Target, phage tail assembly protein: MMADTVDFRLDYPVEFKGEKIEVLSFRRRKARDLVAMDAVKGDMAKTMAMYASMCGRPLPVIEDMDADDFERMVEATLPLMGKAAAVAAAVAERQAKEPASP

Starting nanobody (VHH), numbered sequentially along its chain: QVQLVESGGGLVQAGDSLRLSCAASGRTSGLFISGWFRQAPGKERERVASINWIIGSIDYADSVKGRFTISRDNAKRTLYLQMNTLKPEDTAVYYCAARRLFRDYYWGQGTQVTVSS

In silico complex, binder last:
């Protein structure tokens, strides 16, 4: 599947600064999305920061998602992540020893 | 439901290598963290290595750093543990584990690794 973008509709919209956000639009993951993870600690927070960067929304928008929507988002965005082994190796070299989130 | 099946264990001598595999089947969508754990006789289960397959972060127990390598093949939905320079203290039942957000781990049944001196 060669998707350039994914438009993901939330089952449970997120309110942010008066805006009702019903759809998140993700693009393919880029190196700058991995850099966004450096601003936070913990695997879950890093994952959320990456998604916020990929969809151009502030981190609180991702943090306020319903948990079921988050799981669906992870599945829907898999084609955007690139080859897992190559990405995992590059990120691991930068973040070895980072503790897992509780 | 998710089913995890480990393979590749066995009896080897100190200094040998083994490669463990974990095949996942069933409803595997949404799995977030995958890892290898081990339990030696008389000891509690301990984390050996884990990987967040989305962001690629990897964590190893200090006792295996530089010797063990975790990797994943998304196309085959398989998790690997390459174990080099095995020592008798690596003797344990090795378990594959995976979980979704806010959920407990799914566990395999384990594969025995025995390292003789």
């Amino acid at each position: 599947m060669m998707a350039d973008t994914v438009d993901f509709r939330l089952d449970y919209p997120v309110e942010f600064k008066g805006e009702k956000i019903e759809v998140l639009s993700f693009r393919r993951r880029k190196a700058r999305d991995l850099v966004a993870m450096d601003a936070v600690k913990g695997d879950m927070a890093k994952t959320m920061a990456m998604y916020a960067s990929m969809c151009g929304r502030p981190l609180p928008v991702i943090e306020d998602m319903d948990a079921d929507d988050f799981e669906r988002m992870v599945e829907a965005t898999l084609p955007l992540m690139g080859k897992a082994a190559a990405v995992a190796a590059a990120v691991a070299e930068r973040q070895a020893k980072e503790p897992a989130s509780p | 439901q998710v089913q995890l099946v480990e393979s590749g264990g066995g009896l080897v001598q100190a200094g040998d290598s083994l490669r463990l595999s974990c095949a996942a089947s069933g409803r595997t969508s949404g799995l977030f963290i995958s890892g290898w754990f081990r339990q030696a006789p008389g000891k509690e289960r301990e984390r050996v290595a884990s990987i967040n397959w989305i962001i690629g972060s990897i964590d190893y127990a200090d006792s295996v750093k530089g010797r063990f390598t975790i990797s994943r093949d998304n196309a085959k939905r398989t998790l690997y543990l390459q174990m080099n320079t095995l020592k008798p203290e690596d003797t344990a039942v090795y378990y594959c584990a995976a979980r979704r957000l806010f959920r407990d781990y799914y566990w395999g049944q384990g594969t025995q690794v025995t390292v003789s001196s």

All structures and effects here are computed rather than measured, with each outcome drawn from a comparison of predicted interfaces.

## Step 1: positions 56 and 99

What do G56→F in CDR2 and R99→N in CDR3 do to the starting nanobody?

Prediction: Binding is weaker, so the start remains the baseline, the best design so far. A flexible glycine becomes bulky and a positive charge is lost, but neither version is placed reliably on the target, so contacts cannot explain the result.

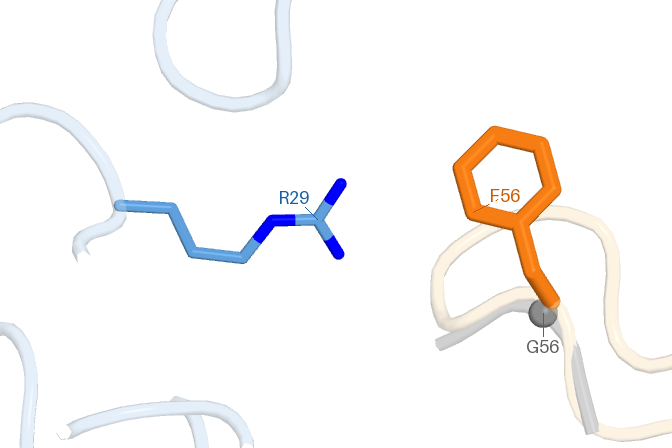
G56→F is shown with target R29, with the old side chain gray, the new one orange and the target blue. In every panel, a dashed line is a polar contact in that particular model; the discussion ignores those that don't recur across predictions.

## Step 2: positions 30, 32 and 101

How does the binder fare with G30→M and F32→Y in CDR1, plus L101→I in CDR3?

Prediction: It scores above the baseline, and all three changes are kept. A well-defined binding mode emerges. Binder M30 lies against target E71, and binder I101 meets the hydrophobic target residues M44 and F70. Binder Y32 rests on target V74 and hydrogen-bonds to target E75, a double role suited to a ring with a hydroxyl. Any of the three could drive the gain.

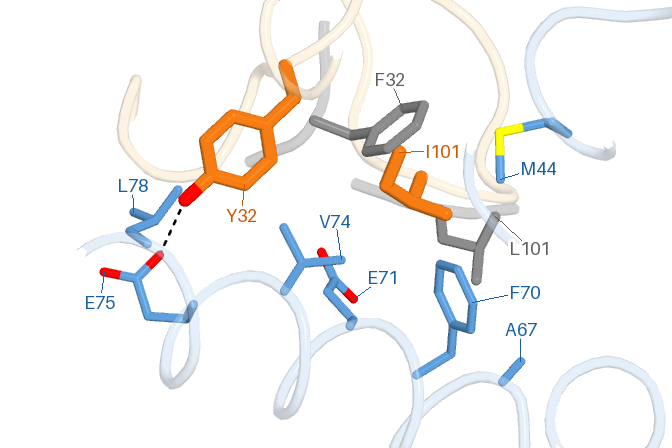
L101→I and F32→Y are shown with target M44, F70, V74, E75 and their neighbours.

## Step 3: positions 58 and 100

What happens with two histidines, I58→H in CDR2 and R100→H in CDR3?

Prediction: The variant scores below the baseline and is dropped. Binder I58 has no consistent partner, whereas binder R100 forms a salt bridge with target E71. Histidine is shorter and mostly neutral, so losing that charge pair is a plausible cause, though the variant's placement is uncertain.

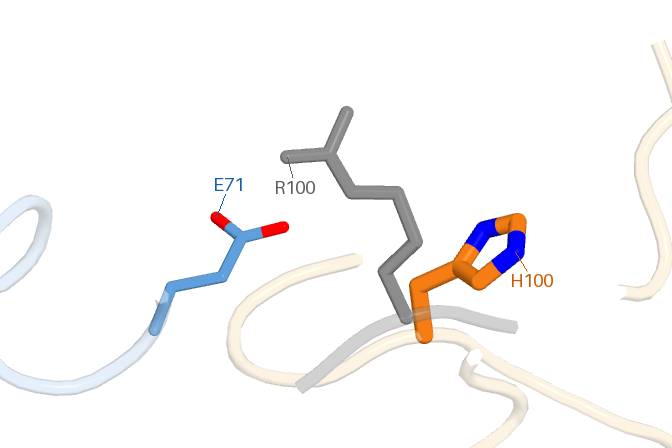
R100→H is shown with target E71.

## Step 4: positions 54 and 102

What follows from I54→Y in CDR2 together with F102→I in CDR3?

Prediction: Binding is much weaker, and the baseline stands. Binder I54 normally nestles against target T47, Y51 and V74, while binder F102 covers target M44, M48, A67 and F70. The variant finds no clear binding mode. Tyrosine may crowd the first patch, or isoleucine may underfill the second.

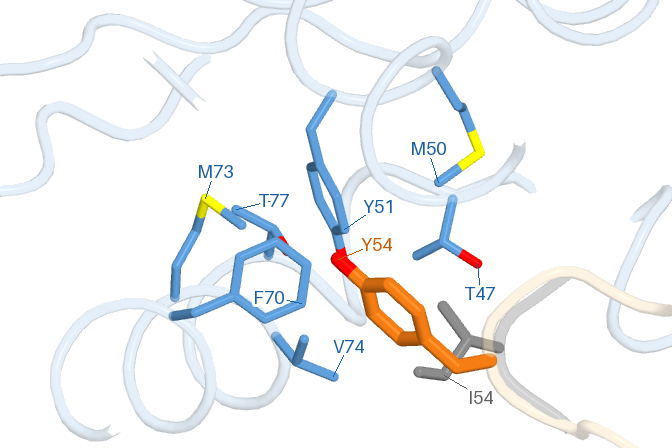
I54→Y is shown among target residues including T47, M50, Y51 and V74.

## Step 5: positions 29 and 55

How do the binder changes S29→R in CDR1 and I55→T in CDR2 affect the design?

Prediction: Binding is stronger, and this becomes the baseline. Where serine has no regular contact, binder R29 reaches target E75 and forms a salt bridge. The binder shifts, yet its smaller T55 touches the same target residues as isoleucine: M37, T47 and M50. The added charge pair is an appealing explanation, but neither change is tested alone.

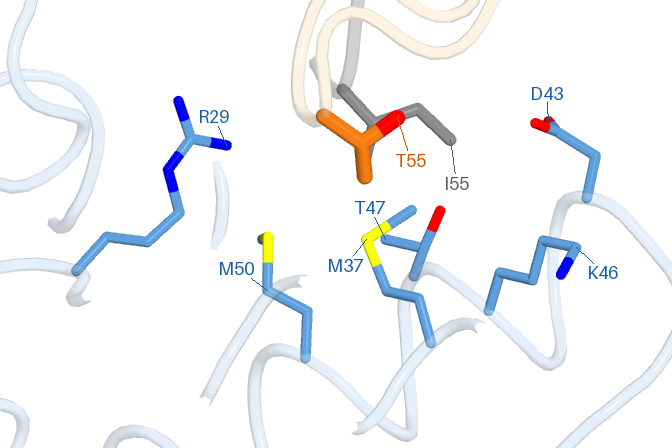
I55→T is shown with target R29, M37, D43, K46, T47 and M50.

## Step 6: positions 100 and 102

What is the effect of R100→K and F102→V, both in CDR3?

Prediction: The pair scores below the baseline and is not kept. Binder K100 preserves the salt bridge to target E71. Binder V102 still meets target M44, A67 and F70, and adds packing and a backbone hydrogen bond with E71, but no longer reaches M48. As the binder moves, its M30 and R103 pick up target E75 and E71 respectively, while its I54 leaves target T47 and Y51. The lost packing may outweigh these additions.

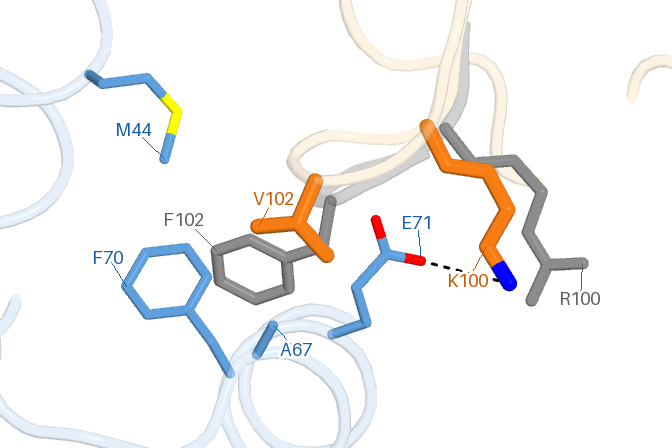
F102→V and R100→K are shown with target M44, A67, F70 and E71.

## Step 7: positions 32 and 102

What if one ring is removed by Y32→S and another enlarged by F102→W?

Prediction: The design falls far below the baseline, which stays in place. No dependable arrangement of the complex remains. Serine is probably too small to replace binder Y32 against target V74 and L78, and tryptophan may be too large for the site around target M44 and F70.

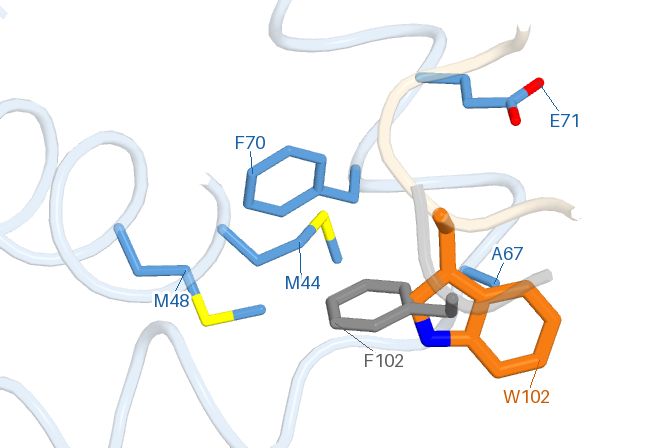
F102→W is shown with target M44, M48, A67, F70 and E71.

## Step 8: positions 102 and 103

How does CDR3 respond to F102→Q and R103→G?

Prediction: Binding weakens, and both changes are discarded. Of the target patch under phenylalanine, the polar Q102 retains only M44, and glycine gives up the salt bridge from binder R103 to target D68. The binder also shifts, and its N52 stops packing against target D43. Hydrophobic and electrostatic losses may both contribute.

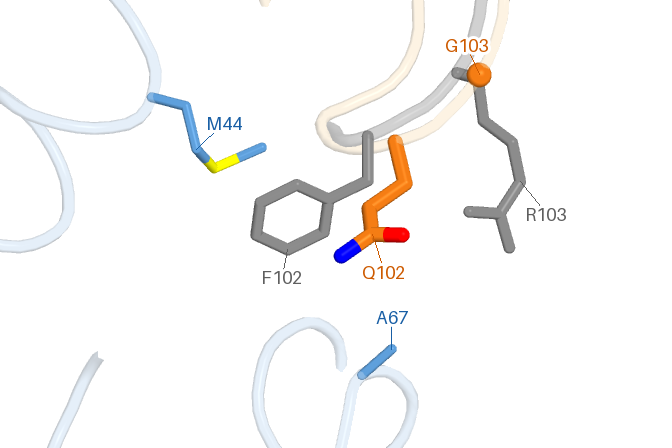
F102→Q and R103→G are shown with target M44 and A67.

## Step 9: positions 29 and 101

Where do R29→Y and I101→D leave the binder?

Prediction: It scores far below the baseline, so neither change carries forward. Its position on the target becomes uncertain. Tyrosine cannot reproduce binder R29's salt bridge with target E75, and aspartate puts a charge where binder I101 touches target M44 and F70. Burying that charge, close to target E71, is likely to be costly.

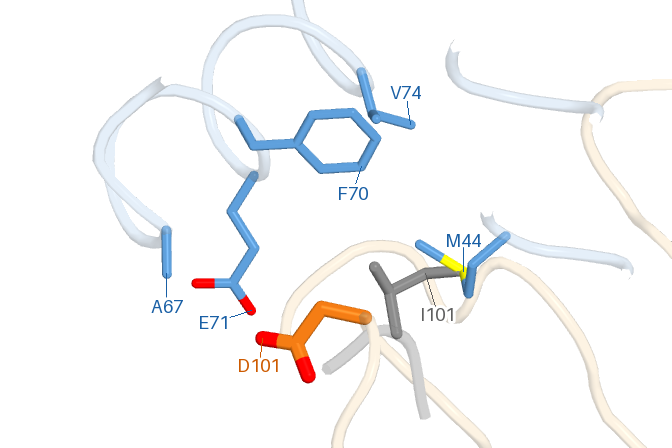
I101→D is shown with target M44, A67, F70, E71 and V74.

## Step 10: positions 30 and 55

What comes of restoring two starting residues through M30→G and T55→I?

Prediction: Binding is weaker, and the baseline keeps M30 and T55. Binder I55 meets target M37, T47 and M50, just as threonine does. Glycine loses methionine's contact with target E71, and in the shifted complex binder R100 loses its salt bridge to that same residue. A more flexible CDR1 might unsettle this region, although position 55 may also play a part.

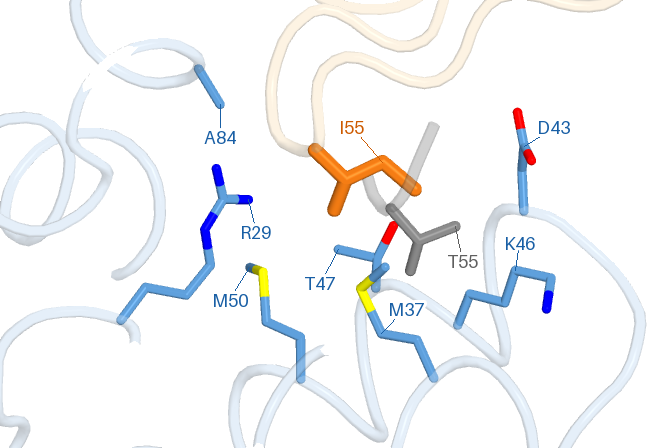
T55→I is shown among target residues including M37, T47 and M50.

## Step 11: positions 32 and 101

How does a binder carrying Y32→E and I101→L compare?

Prediction: It scores below the baseline and is set aside. Binder E32 finds no lasting partner, giving up tyrosine's packing against target V74 and L78, and its charge may suit this acidic helix poorly. The binder moves, with L101 keeping target F70 but trading M44 for V74.

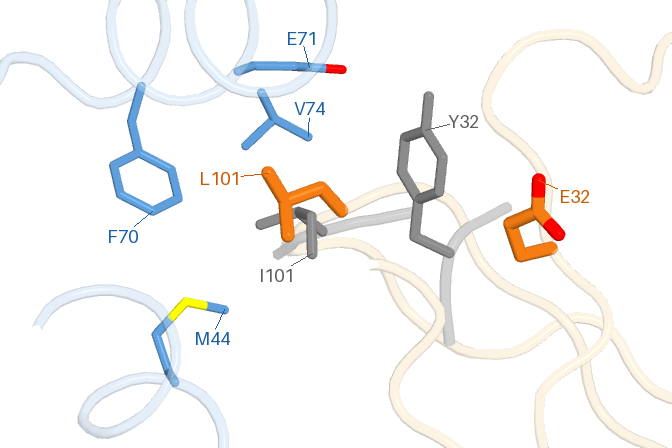
I101→L and Y32→E are shown with target M44, F70, E71 and V74.

## Step 12: positions 53 and 101

What do two smaller hydrophobic residues, W53→L in CDR2 and I101→V in CDR3, bring?

Prediction: Binding is stronger, and both enter the baseline. Binder V101 holds on to target M44 and F70. Binder L53 grazes target A85 and A88, whereas tryptophan has no consistent contact. The binder resettles, and its N74 now touches target A88 and hydrogen-bonds to the backbone of target A84. Less bulk may permit this fit, which is favored even though binder D59 approaches the like-charged target D43.

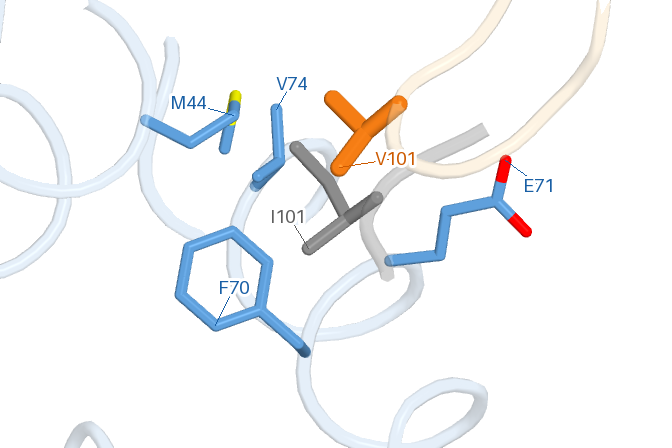
I101→V is shown with target M44, F70, E71 and V74.

## Step 13: positions 52 and 55

What happens when CDR2 takes N52→H and T55→E?

Prediction: Binding is much weaker, leaving the baseline unchanged. In the baseline, binder N52 hydrogen-bonds to target D43 and T47. Binder T55 sits against target M37, T47 and M50 and has a backbone hydrogen bond with target R29. The variant cannot be placed with confidence. Histidine may disrupt asparagine's bonds, while glutamate brings charge to a largely nonpolar patch near target D43.

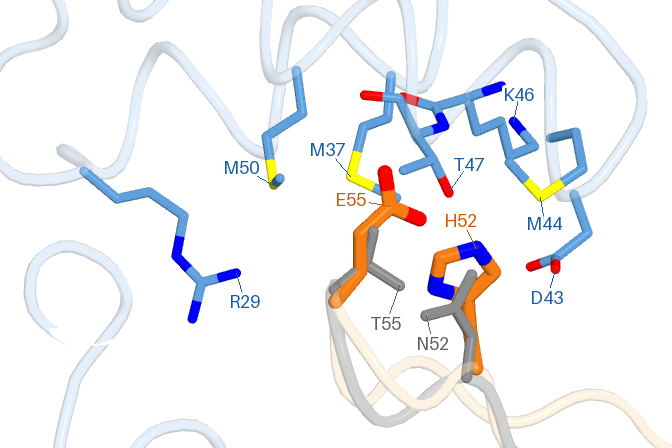
T55→E and N52→H are shown among target residues including M37, D43, T47 and M50.

## Step 14: positions 30 and 55

What is the result of pairing M30→S with T55→D?

Prediction: The variant scores far below the baseline and is dropped. Again there is no clear binding mode. By now binder M30 only brushes target A92, so suspicion falls on the aspartate. Both acids tried at position 55 accompany large losses, which suggests that the site disfavors negative charge, though each comes with a second change.

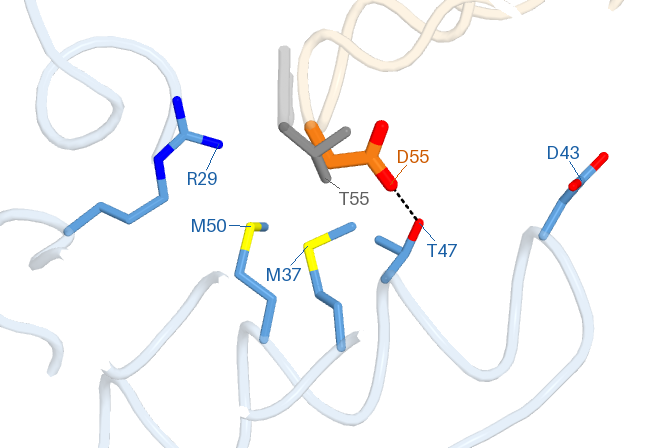
T55→D is shown with target R29, M37, D43, T47 and M50.

## Step 15: positions 30 and 33

How does trimming CDR1 with M30→A and I33→S play out?

Prediction: The design scores above the baseline and replaces it. Binder A30 rests against target E75, while binder S33 gives up isoleucine's faint contact with target D43. As the complex rearranges, binder Y32 leaves target V74 and L78 to lie against M44 and hydrogen-bond with D43 and T47. Binder I54 loses its contact with target T47. The smaller side chains may help indirectly, by letting the tyrosine relocate.

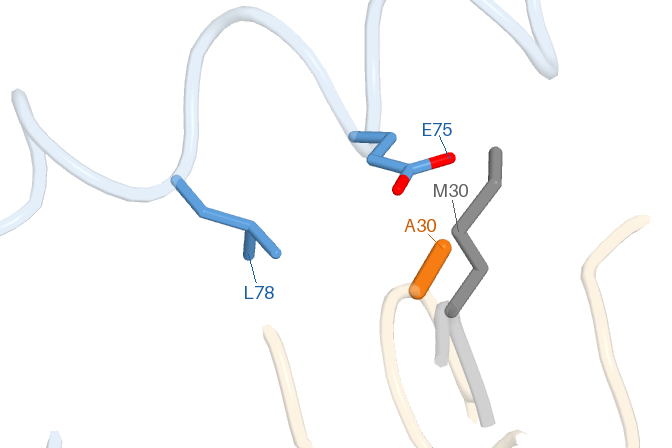
M30→A is shown with target E75 and L78.

## Step 16: positions 52 and 56

What do the larger CDR2 side chains of N52→Q and G56→Y do?

Prediction: Binding is much weaker, and the baseline holds. Binder Q52 still touches target D43 but hydrogen-bonds only to T47. Binder Y56, unlike glycine, reaches target A84, V87 and A88, and binder I54 gains target M50. However, the shifted binder loses its R29 salt bridge to target E75, its Y32 packing against target T47 and its I58 contact with target A92. The added bulk may pull it away from more valuable interactions.

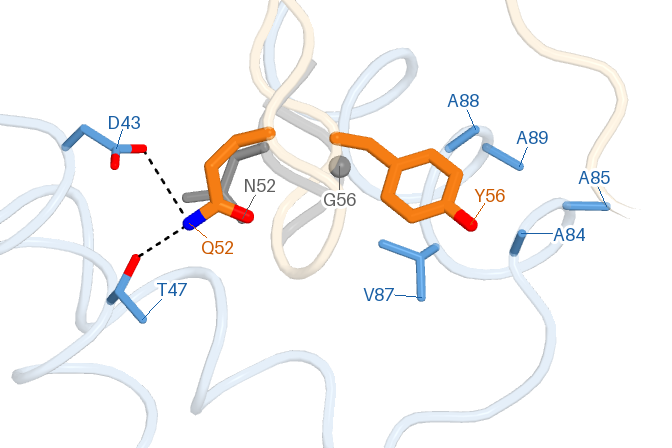
N52→Q and G56→Y are shown among target residues including D43, T47, A84, V87 and A88.

## The resulting design

The best design comes from step 15 and scores far above the start, with a confidently predicted interface. It carries S29→R, G30→A, F32→Y, I33→S, W53→L, I55→T and L101→V.

Final sequence: QVQLVESGGGLVQAGDSLRLSCAASGRTRALYSSGWFRQAPGKERERVASINLITGSIDYADSVKGRFTISRDNAKRTLYLQMNTLKPEDTAVYYCAARRVFRDYYWGQGTQVTVSS

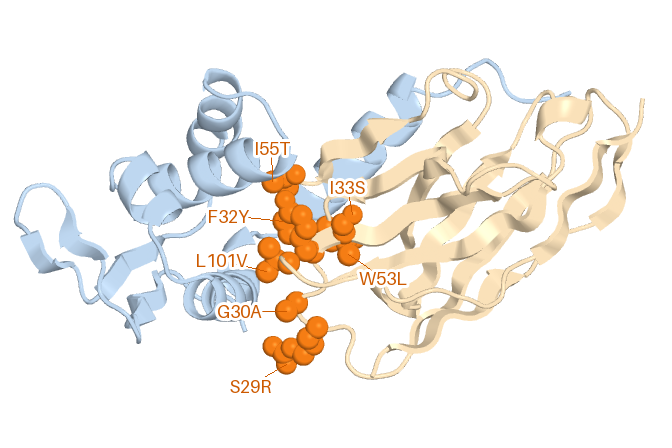
The whole final complex is shown with the target pale blue, the binder pale orange and side chains that differ from the start as orange spheres.

## What does this target want from a binder?

Since changes always come in groups, preferences at single positions are inferences. The predictions favor hydrophobic CDR3 residues against target M44 and F70: valine or isoleucine at binder position 101, and phenylalanine at 102. In CDR2, binder I54 covers target Y51 and V74, and a compact, uncharged T55 meets target M37 and T47.

Around this core, they favor hydrogen bonds from binder Y32 and N52 to target D43 and T47. Arginines complement the acidic helix, with binder R29 pairing with target E75, and binder R100 and R103 with target E71. Smaller residues, as in binder A30, S33 and L53, appear to help the loops settle.

The predictions argue against acidic residues at binder positions 32, 55 and 101, against replacing F102, and against extra bulk at 52, 54 or 56. New contacts tend not to pay when they come at the cost of the central packing and charge pairs.